# Fitting an antibody to the tail of a DUF2384 protein

How do you hold a protein by a tail that mixes greasy side chains with polar backbone? Burying the side chains is usually rewarded, but backbone groups buried with them lose their water and need new partners. The target, a DUF2384 domain-containing protein from a Gammaproteobacteria bacterium, poses this problem beside a helical patch with charged residues at its edges.

Target sequence: MSHLAQTGMYMQSAFVLAERPVPEVLARIRHGLPASMFDQIAATLGLSTSLLAAKLGIARRTLTRKHGMGTPLSAEVSEKVLRVARICNPARALFATDQAISQWLFKPDSALGDVAPIDLLDTELGAREVEALVRSLTYGQFV

Starting antibody Fv: VH: EVQLQQSGAELVRPGALVKLSCKASGFSFTDNAIHWVKQRPEQGLEWIGWILPKYDITIYDPRFRGKASITADTSSNTAYLQLSSLTSEDAAVYYCATKLYVGNYPRLYWGQGTTLTVSA VL: DIQMTQSPSSLFASLGGKVTITCKASQDINNRLAWFQHKPGKGPRLLIHYASILQPGIPSRFSGSGSGRDYSFSISNLEPEDIATYYCLQYYRLPTFGGGTKLEIK

This is the structural model for those sequences.
Amino acid sequence: MSHLAQTGMYMQSAFVLAERPVPEVLARIRHGLPASMFDQIAATLGLSTSLLAAKLGIARRTLTRKHGMGTPLSAEVSEKVLRVARICNPARALFATDQAISQWLFKPDSALGDVAPIDLLDTELGAREVEALVRSLTYGQFV
Amino acid sequence: EVQLQQSGAELVRPGALVKLSCKASGFSFTDNAIHWVKQRPEQGLEWIGWILPKYDITIYDPRFRGKASITADTSSNTAYLQLSSLTSEDAAVYYCATKLYVGNYPRLYWGQGTTLTVSA
Amino acid sequence: DIQMTQSPSSLFASLGGKVTITCKASQDINNRLAWFQHKPGKGPRLLIHYASILQPGIPSRFSGSGSGRDYSFSISNLEPEDIATYYCLQYYRLPTFGGGTKLEIK
């Protein structure tokens, strides 16, 4: 397998990108992610793109770029895409399937004040609360 | 009143399988993790893992993967620790525990312990 | 996996005296360090969490300190009820106990 093929696979996944060093992630956000990464996250979670866009506060027209034009998402939208990846990646240590992660994301949770995790991802502050919950579930249950 | 009631002492043979129970009362079973801890006089305390029924999550210390299986029955508020392929190294006292908050302080509640003896 | 090195493994002390137990973590655990008292026939009792915060109802003669990788636990004015095995536990990651310190009073 060539380095180019491995690089291509890496660049096609928001989940892989979210785990790269911060300077690399920032550069990709500022350049803008391909719209296909948004579609990939929605598909992975079993969601329509319109539902995921609504939950993240993304205007639908932002996502209706023509296929093959290669127009990147804005930096703002790109960051919102990566928020979902940042939550789902560590959640895989807790939940056996992507379907289970999606069910958890949409279920109101008393640990979040009876708000579903997905409903907190339209802001960075809300995303930090969901990340903290995942960490607490992973490590903070004994003391 | 918070209570964790564990099953009675077990005497088993090497190679066998055993299932220990921990019945919870006085708190929300589904909302709180139930932990299992192994205690041997010469080797001290070892955390085995926990189950959190609300999320259907079970987490293990790597040293107990393949040895221990933690499950829960929410209809009876009971957590279980199953140990397989028993050896003399598995002879120990096993505790279940949960953490709750009293005010802003964590407070751990423990079962009374279950003694497991493994003999030929 | 975070390893906890607790020392000493056993202690002999006199009533009214003072003892100190140490724990060293294999990496920085950001004060996520608890101290437990364990007596035969009972579950371990939480004495201190977050390195130095004494649990309600625990006498002030128990104390904890430290940061980073290095933590200490002390008992002053020793009483007969303090005969027990003491454990540190880190909870920065998946919990791991120290090897324990058996305290005997002569």

All structures here are computed, and each reported effect rests on a model's assessment of the predicted interface, not on measurement.

Numbering runs sequentially along each chain rather than following an antibody scheme. Antibody residues are marked heavy or light, and unmarked residues are the target's. The tail, Gly140 to Val143, starts out between the heavy and light domains, while heavy CDR-H2 faces the neighboring helices and the Asp109 loop. Each mutant is compared with the working design, the best one so far.

## CDR-H2 beside the helices

The first mutant changes heavy leucine 52 to glutamate, and it underperforms in silico. The leucine only grazes Leu137 and Gln141, and the glutamate brushes Leu137 without finding a charged partner. Nearby, heavy His35 and heavy Trp50 lose their hold on Gln141. A carboxylate probably sits poorly beside this nonpolar surface.

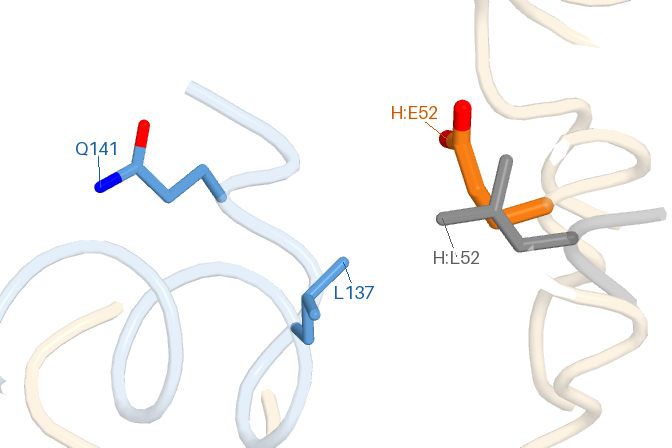
Heavy leucine 52 to glutamate near Leu137 and Gln141, with the old side chain gray, the new one orange and target residues blue. The close-ups each come from a single predicted structure, whose polar contacts are dashed; a bond that most other predictions lack is treated as absent in the text.

With heavy tyrosine 55 to lysine, predicted affinity is lower. The tyrosine lies against Trp104, Asp109 and Leu137 and hydrogen-bonds to Asp109. Lysine forms a salt bridge with Asp109 and still touches Leu137, but gives up Trp104, while heavy Lys54 loses its own bonds to Asp109 and Ser110. The salt bridge has apparently just changed hands, at the cost of a ring.

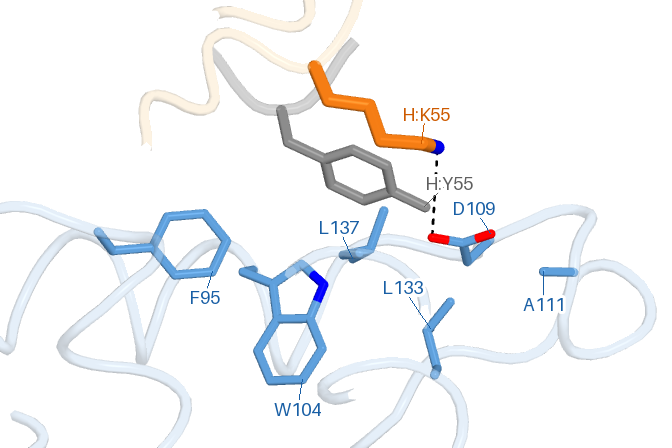
Heavy tyrosine 55 to lysine, with Trp104, Asp109 and Leu137.

## Around the tail

Three swaps come together next: heavy histidine 35 to tyrosine, heavy proline 106 to tryptophan and light arginine 93 to isoleucine. The combination is computed to be strongly unfavorable. The original residues touch Gln141 and Phe142, Val143, and Tyr139, respectively. Two larger rings might crowd the tail, but the model cannot place this mutant reliably, so no single swap can be blamed.

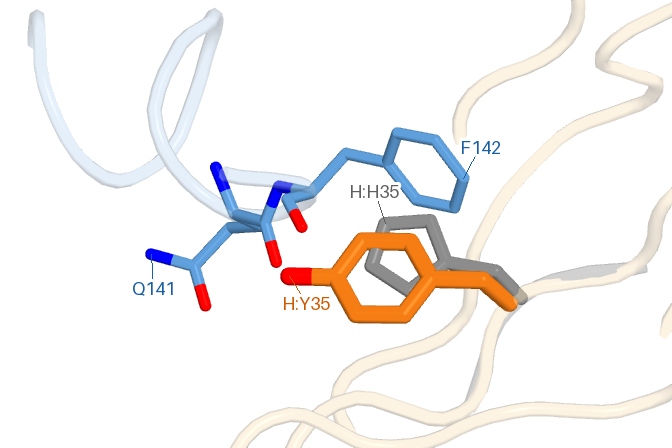
Heavy histidine 35 to tyrosine, overlaid on the earlier pose beside Gln141 and Phe142.

Another mutant combines heavy histidine 35 to methionine, heavy leucine 108 to isoleucine and light tyrosine 92 to aspartate. It outperforms the starting antibody in silico and becomes the working design. Heavy Met35 gives up histidine's hydrogen bond to the Gln141 backbone but keeps a flexible, nonpolar side chain against Phe142, which heavy Ile108 also still touches.

In CDR-L3, light Tyr92 only skims Arg135 and Tyr139, whereas light Asp92 forms a salt bridge and a backbone hydrogen bond with Arg135. Both the greasier pocket and the charge pairing could help, and the credit cannot be divided.

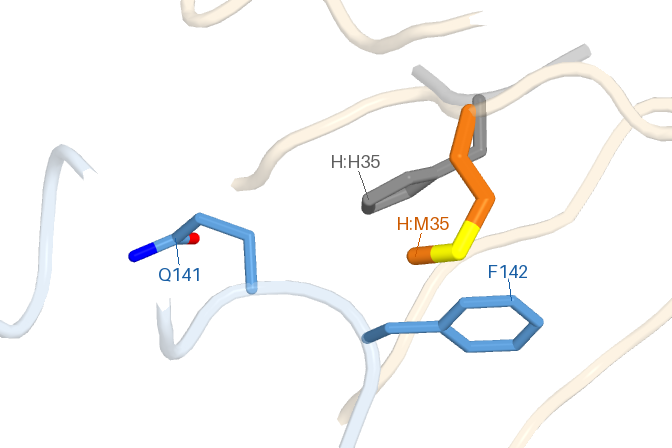
Heavy histidine 35 to methionine, with Gln141 and Phe142.

Changing heavy lysine 99 to arginine, in CDR-H3, gives higher predicted affinity, and this swap is carried forward too. Arginine keeps lysine's hydrogen bonds to the Gly140 and Val143 backbone and its contacts with Phe142 and Val143. It also reaches Gln141, and heavy Pro106 regains a contact with Val143 that the previous swaps had removed. The broad, flat guanidinium group probably suits a stretch of tail that needs both hydrogen-bond donors and a surface to rest on.

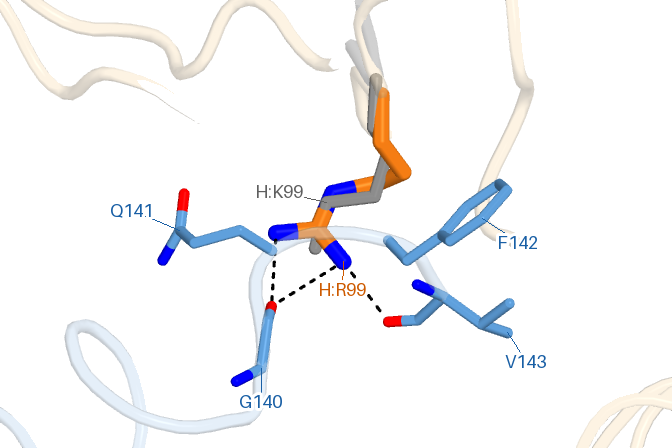
Heavy lysine 99 to arginine, alongside Gly140 through Val143.

## CDR-H2 and CDR-L3 on either side of the tail

Predicted affinity is much lower when heavy lysine 54 to proline, heavy isoleucine 57 to histidine and light tyrosine 91 to asparagine are combined. Proline touches Ser110 but cannot reproduce lysine's hydrogen bond to it or the salt bridge to Asp109. Histidine leaves Leu94 and Phe95 for Leu137, bonding to its backbone. Asparagine trades a ring against Val143 for hydrogen bonds to the tail's backbone. The new polar contacts seem not to repay the combined losses.

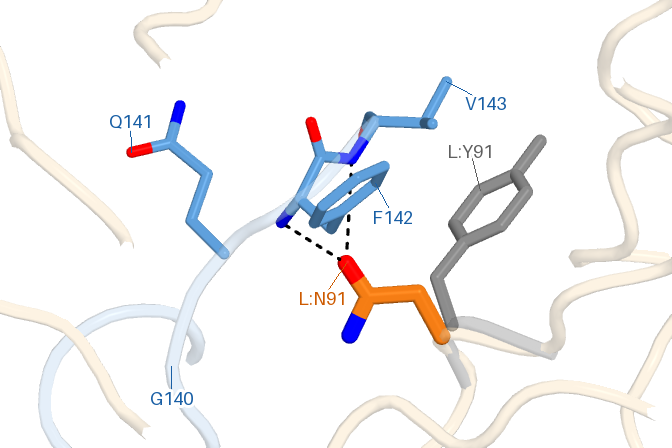
Light tyrosine 91 to asparagine near Gly140 through Val143, with the old antibody overlaid on the new pose.

The mutant carrying heavy aspartate 31 to asparagine, heavy tryptophan 50 to glutamate and heavy isoleucine 57 to leucine underperforms in silico. Heavy Trp50 spans Thr138, Tyr139, Gln141 and Phe142, while glutamate manages only Gly140 and a hydrogen bond to the Gln141 backbone. Heavy Leu57 exchanges Phe95 for Leu137, and heavy Asn31, in CDR-H1, scarcely reaches Ser110. Losing the broad indole ring is a plausible cause, though it is not tested alone.

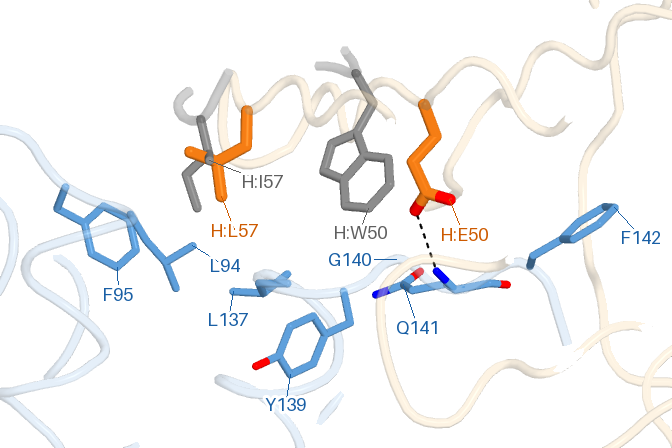
Heavy tryptophan 50 to glutamate and isoleucine 57 to leucine, with Leu94, Phe95, Leu137 and Tyr139 through Phe142.

Together, heavy leucine 52 to valine, heavy tyrosine 101 to methionine and light arginine 93 to tryptophan are computed to be unfavorable. Valine retains Leu137 and Gln141, tryptophan retains Tyr139, and methionine loses only a glancing touch on Val143. Such small changes in contact leave the result unexplained.

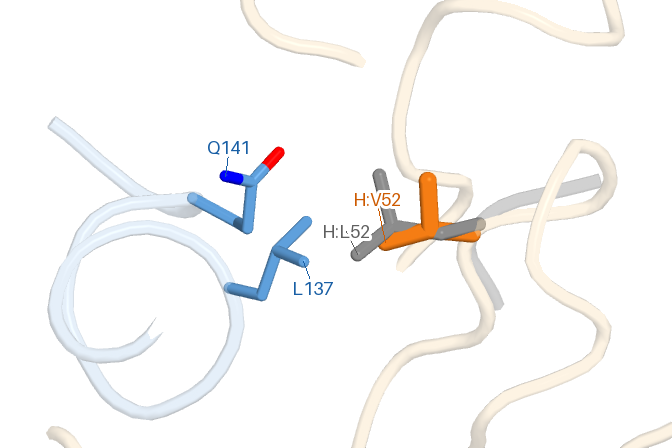
Heavy leucine 52 to valine, with Leu137 and Gln141.

Swapping heavy tyrosine 55 to histidine lowers predicted affinity. Histidine preserves the hydrogen bond to Asp109, but its smaller ring no longer rests on Trp104, Leu137 or Asp109 itself. Like the lysine mutant, it suggests that satisfying Asp109 is not enough without covering the hydrophobic surface next door.

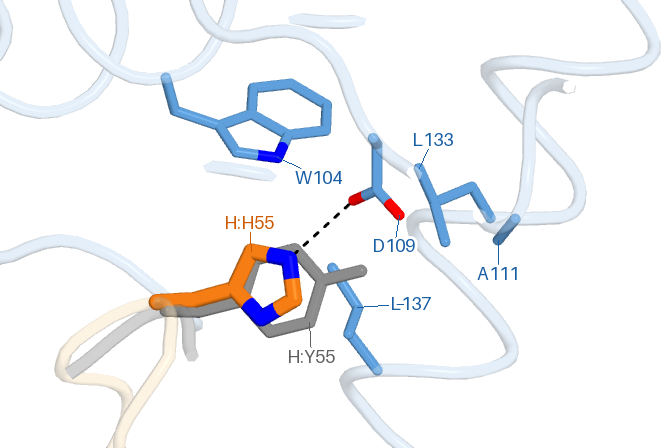
Heavy tyrosine 55 to histidine, with Trp104, Asp109 and Leu137.

## The Phe142 pocket and its surroundings

Heavy isoleucine 108 to asparagine leaves predicted affinity about the same, so the working design stands. Nonpolar contact with Phe142 gives way to a hydrogen bond with its backbone, and light Phe36 now touches that residue. This CDR-H3 position can apparently serve either the side chain or the backbone, with gains and losses roughly balancing.

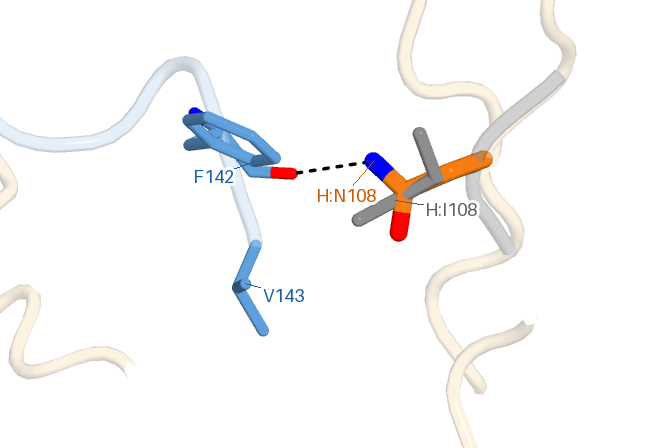
Heavy isoleucine 108 to asparagine, with Phe142 and Val143.

A mutant with heavy leucine 52 to phenylalanine, heavy isoleucine 59 to valine and light tyrosine 91 to tryptophan performs about equally in silico and is not adopted. The new rings keep their predecessors' partners: Leu137 and Gln141 for heavy Phe52, and Val143 for light Trp91. Heavy Val59 remains peripheral. Heavy Trp50 gains a hydrogen bond to the Leu137 backbone, but heavy Trp47 and light Pro95 lose touch with Phe142. The extra bulk seems tolerated without net benefit.

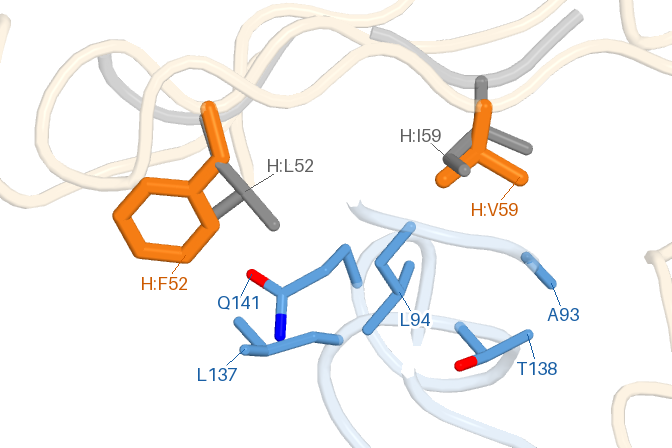
Heavy leucine 52 to phenylalanine and isoleucine 59 to valine, with Ala93, Leu94, Leu137, Thr138 and Gln141.

Combining heavy tyrosine 55 to glycine, heavy tyrosine 101 to phenylalanine and light leucine 89 to methionine is computed to be highly unfavorable. No trustworthy pose emerges. Glycine removes the ring that covers Trp104 and Leu137, making it a natural suspect, but light Leu89 lines the Phe142 pocket and its replacement could matter too.

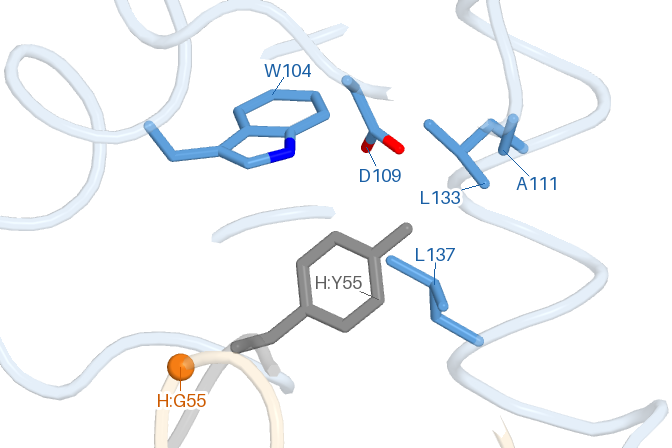
Heavy tyrosine 55 to glycine, overlaid on the earlier pose near Trp104, Asp109 and Leu137.

On its own, light leucine 89 to phenylalanine underperforms by a wide margin in silico. Leucine touches Phe142, whereas the new ring meets Val143 instead. Heavy Val37, light Pro95 and light Phe97 all lose Phe142 as well. The likely reading is that a rigid ring at this CDR-L3 position keeps the target's own ring from seating fully.

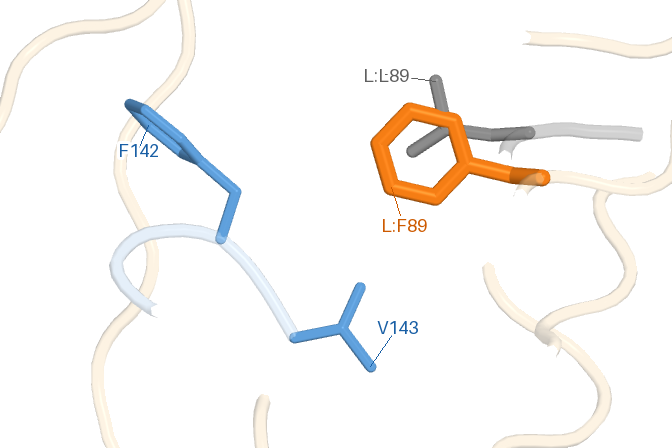
Light leucine 89 to phenylalanine, with Phe142 and Val143.

For heavy proline 106 to leucine, predicted affinity is far lower. Both residues touch Val143, yet heavy Arg99 and heavy Trp110 lose their contacts with Phe142. Proline may hold CDR-H3 in a useful shape, or leucine may simply take up too much room. Either would also fit the earlier mutant with tryptophan here.

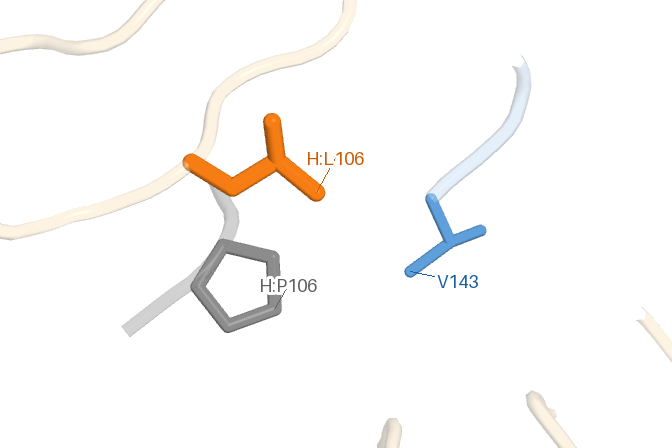
Heavy proline 106 to leucine, with Val143.

## The helical patch and the tip of the tail

Heavy tyrosine 55 to lysine, now made in the working design, is computed to be very unfavorable. The penalty is larger than in the starting antibody, and no dependable pose is found. Losing the ring's contacts with Trp104 and Leu137 may again matter, but the difference between the two backgrounds is unexplained.

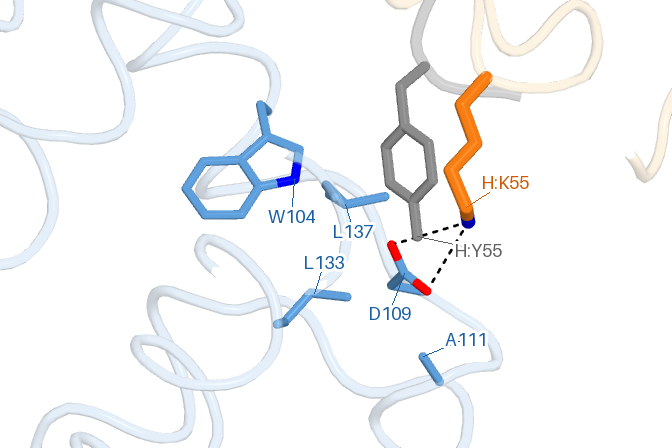
Heavy tyrosine 55 to lysine in the working design, with Trp104, Asp109 and Leu137.

Predicted affinity is also much lower with heavy isoleucine 57 to tryptophan. Isoleucine fits against Leu94 and Phe95, and the much larger indole may not find room there. That remains a guess, because the mutant's placement is too uncertain to read.

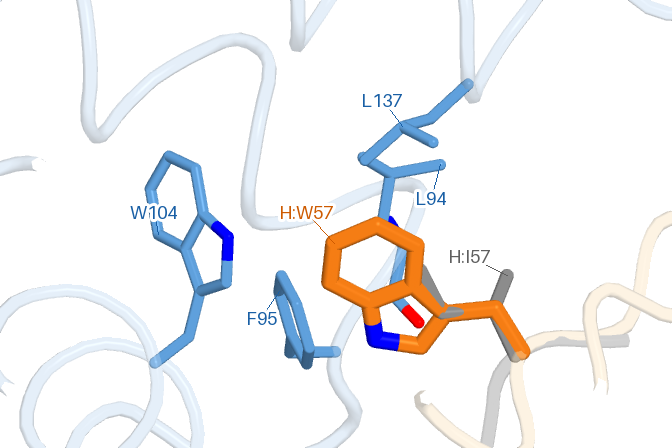
Heavy isoleucine 57 to tryptophan, overlaid on the earlier pose near Leu94, Phe95, Trp104 and Leu137.

Light tyrosine 91 to asparagine, this time alone, underperforms in silico. Asparagine hydrogen-bonds to the backbone of Tyr139 and Val143, but the ring's contact with Val143 is gone. Heavy Arg99 and heavy Pro106 also release that residue, although light Ala34 picks it up. An aromatic wall here probably helps hold the tip where CDR-H3 can reach it.

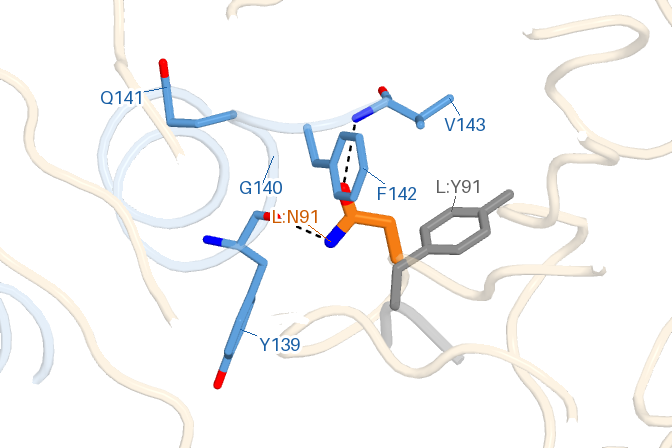
Light tyrosine 91 to asparagine, with Tyr139 through Val143.

## What this target wants

The best design carries heavy Met35, heavy Arg99, heavy Ile108 and light Asp92. It outperforms the starting antibody in silico, with a confidently modelled interface.

Final design: VH: EVQLQQSGAELVRPGALVKLSCKASGFSFTDNAIMWVKQRPEQGLEWIGWILPKYDITIYDPRFRGKASITADTSSNTAYLQLSSLTSEDAAVYYCATRLYVGNYPRIYWGQGTTLTVSA VL: DIQMTQSPSSLFASLGGKVTITCKASQDINNRLAWFQHKPGKGPRLLIHYASILQPGIPSRFSGSGSGRDYSFSISNLEPEDIATYYCLQYDRLPTFGGGTKLEIK

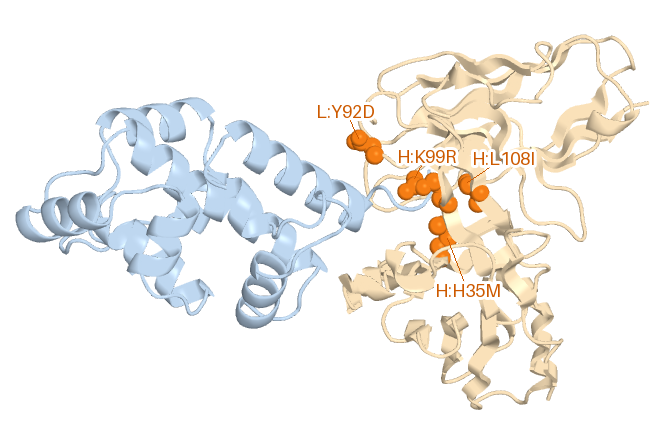
The final complex, with the target pale blue, the antibody pale orange and the changed side chains as orange spheres.

The predictions favor a snug, mostly nonpolar pocket for Phe142, lined by heavy Met35, heavy Trp50, light Leu89 and framework residues from both chains. They favor arginine at heavy 99 to bond with the tail's backbone, and proline at heavy 106 and an aromatic ring at light 91 around Val143. Heavy 108 accepts isoleucine or asparagine. Light Asp92 is less certain, since it arrives with other swaps and its salt bridge to Arg135 is not among the final model's contacts.

On the helical side, the predictions favor tyrosine at heavy 55, which serves Trp104, Leu137 and Asp109 at once. The preferred arrangement also keeps heavy Lys54 paired with Asp109, a nonpolar residue at heavy 52 and a compact hydrophobic one at heavy 57.

They argue against extra bulk at light 89, heavy 106 and heavy 57, and against a negative charge at heavy 52. They also disfavor giving up the ring at heavy 55 or light 91 for a smaller polar side chain, even one that makes a convincing hydrogen bond.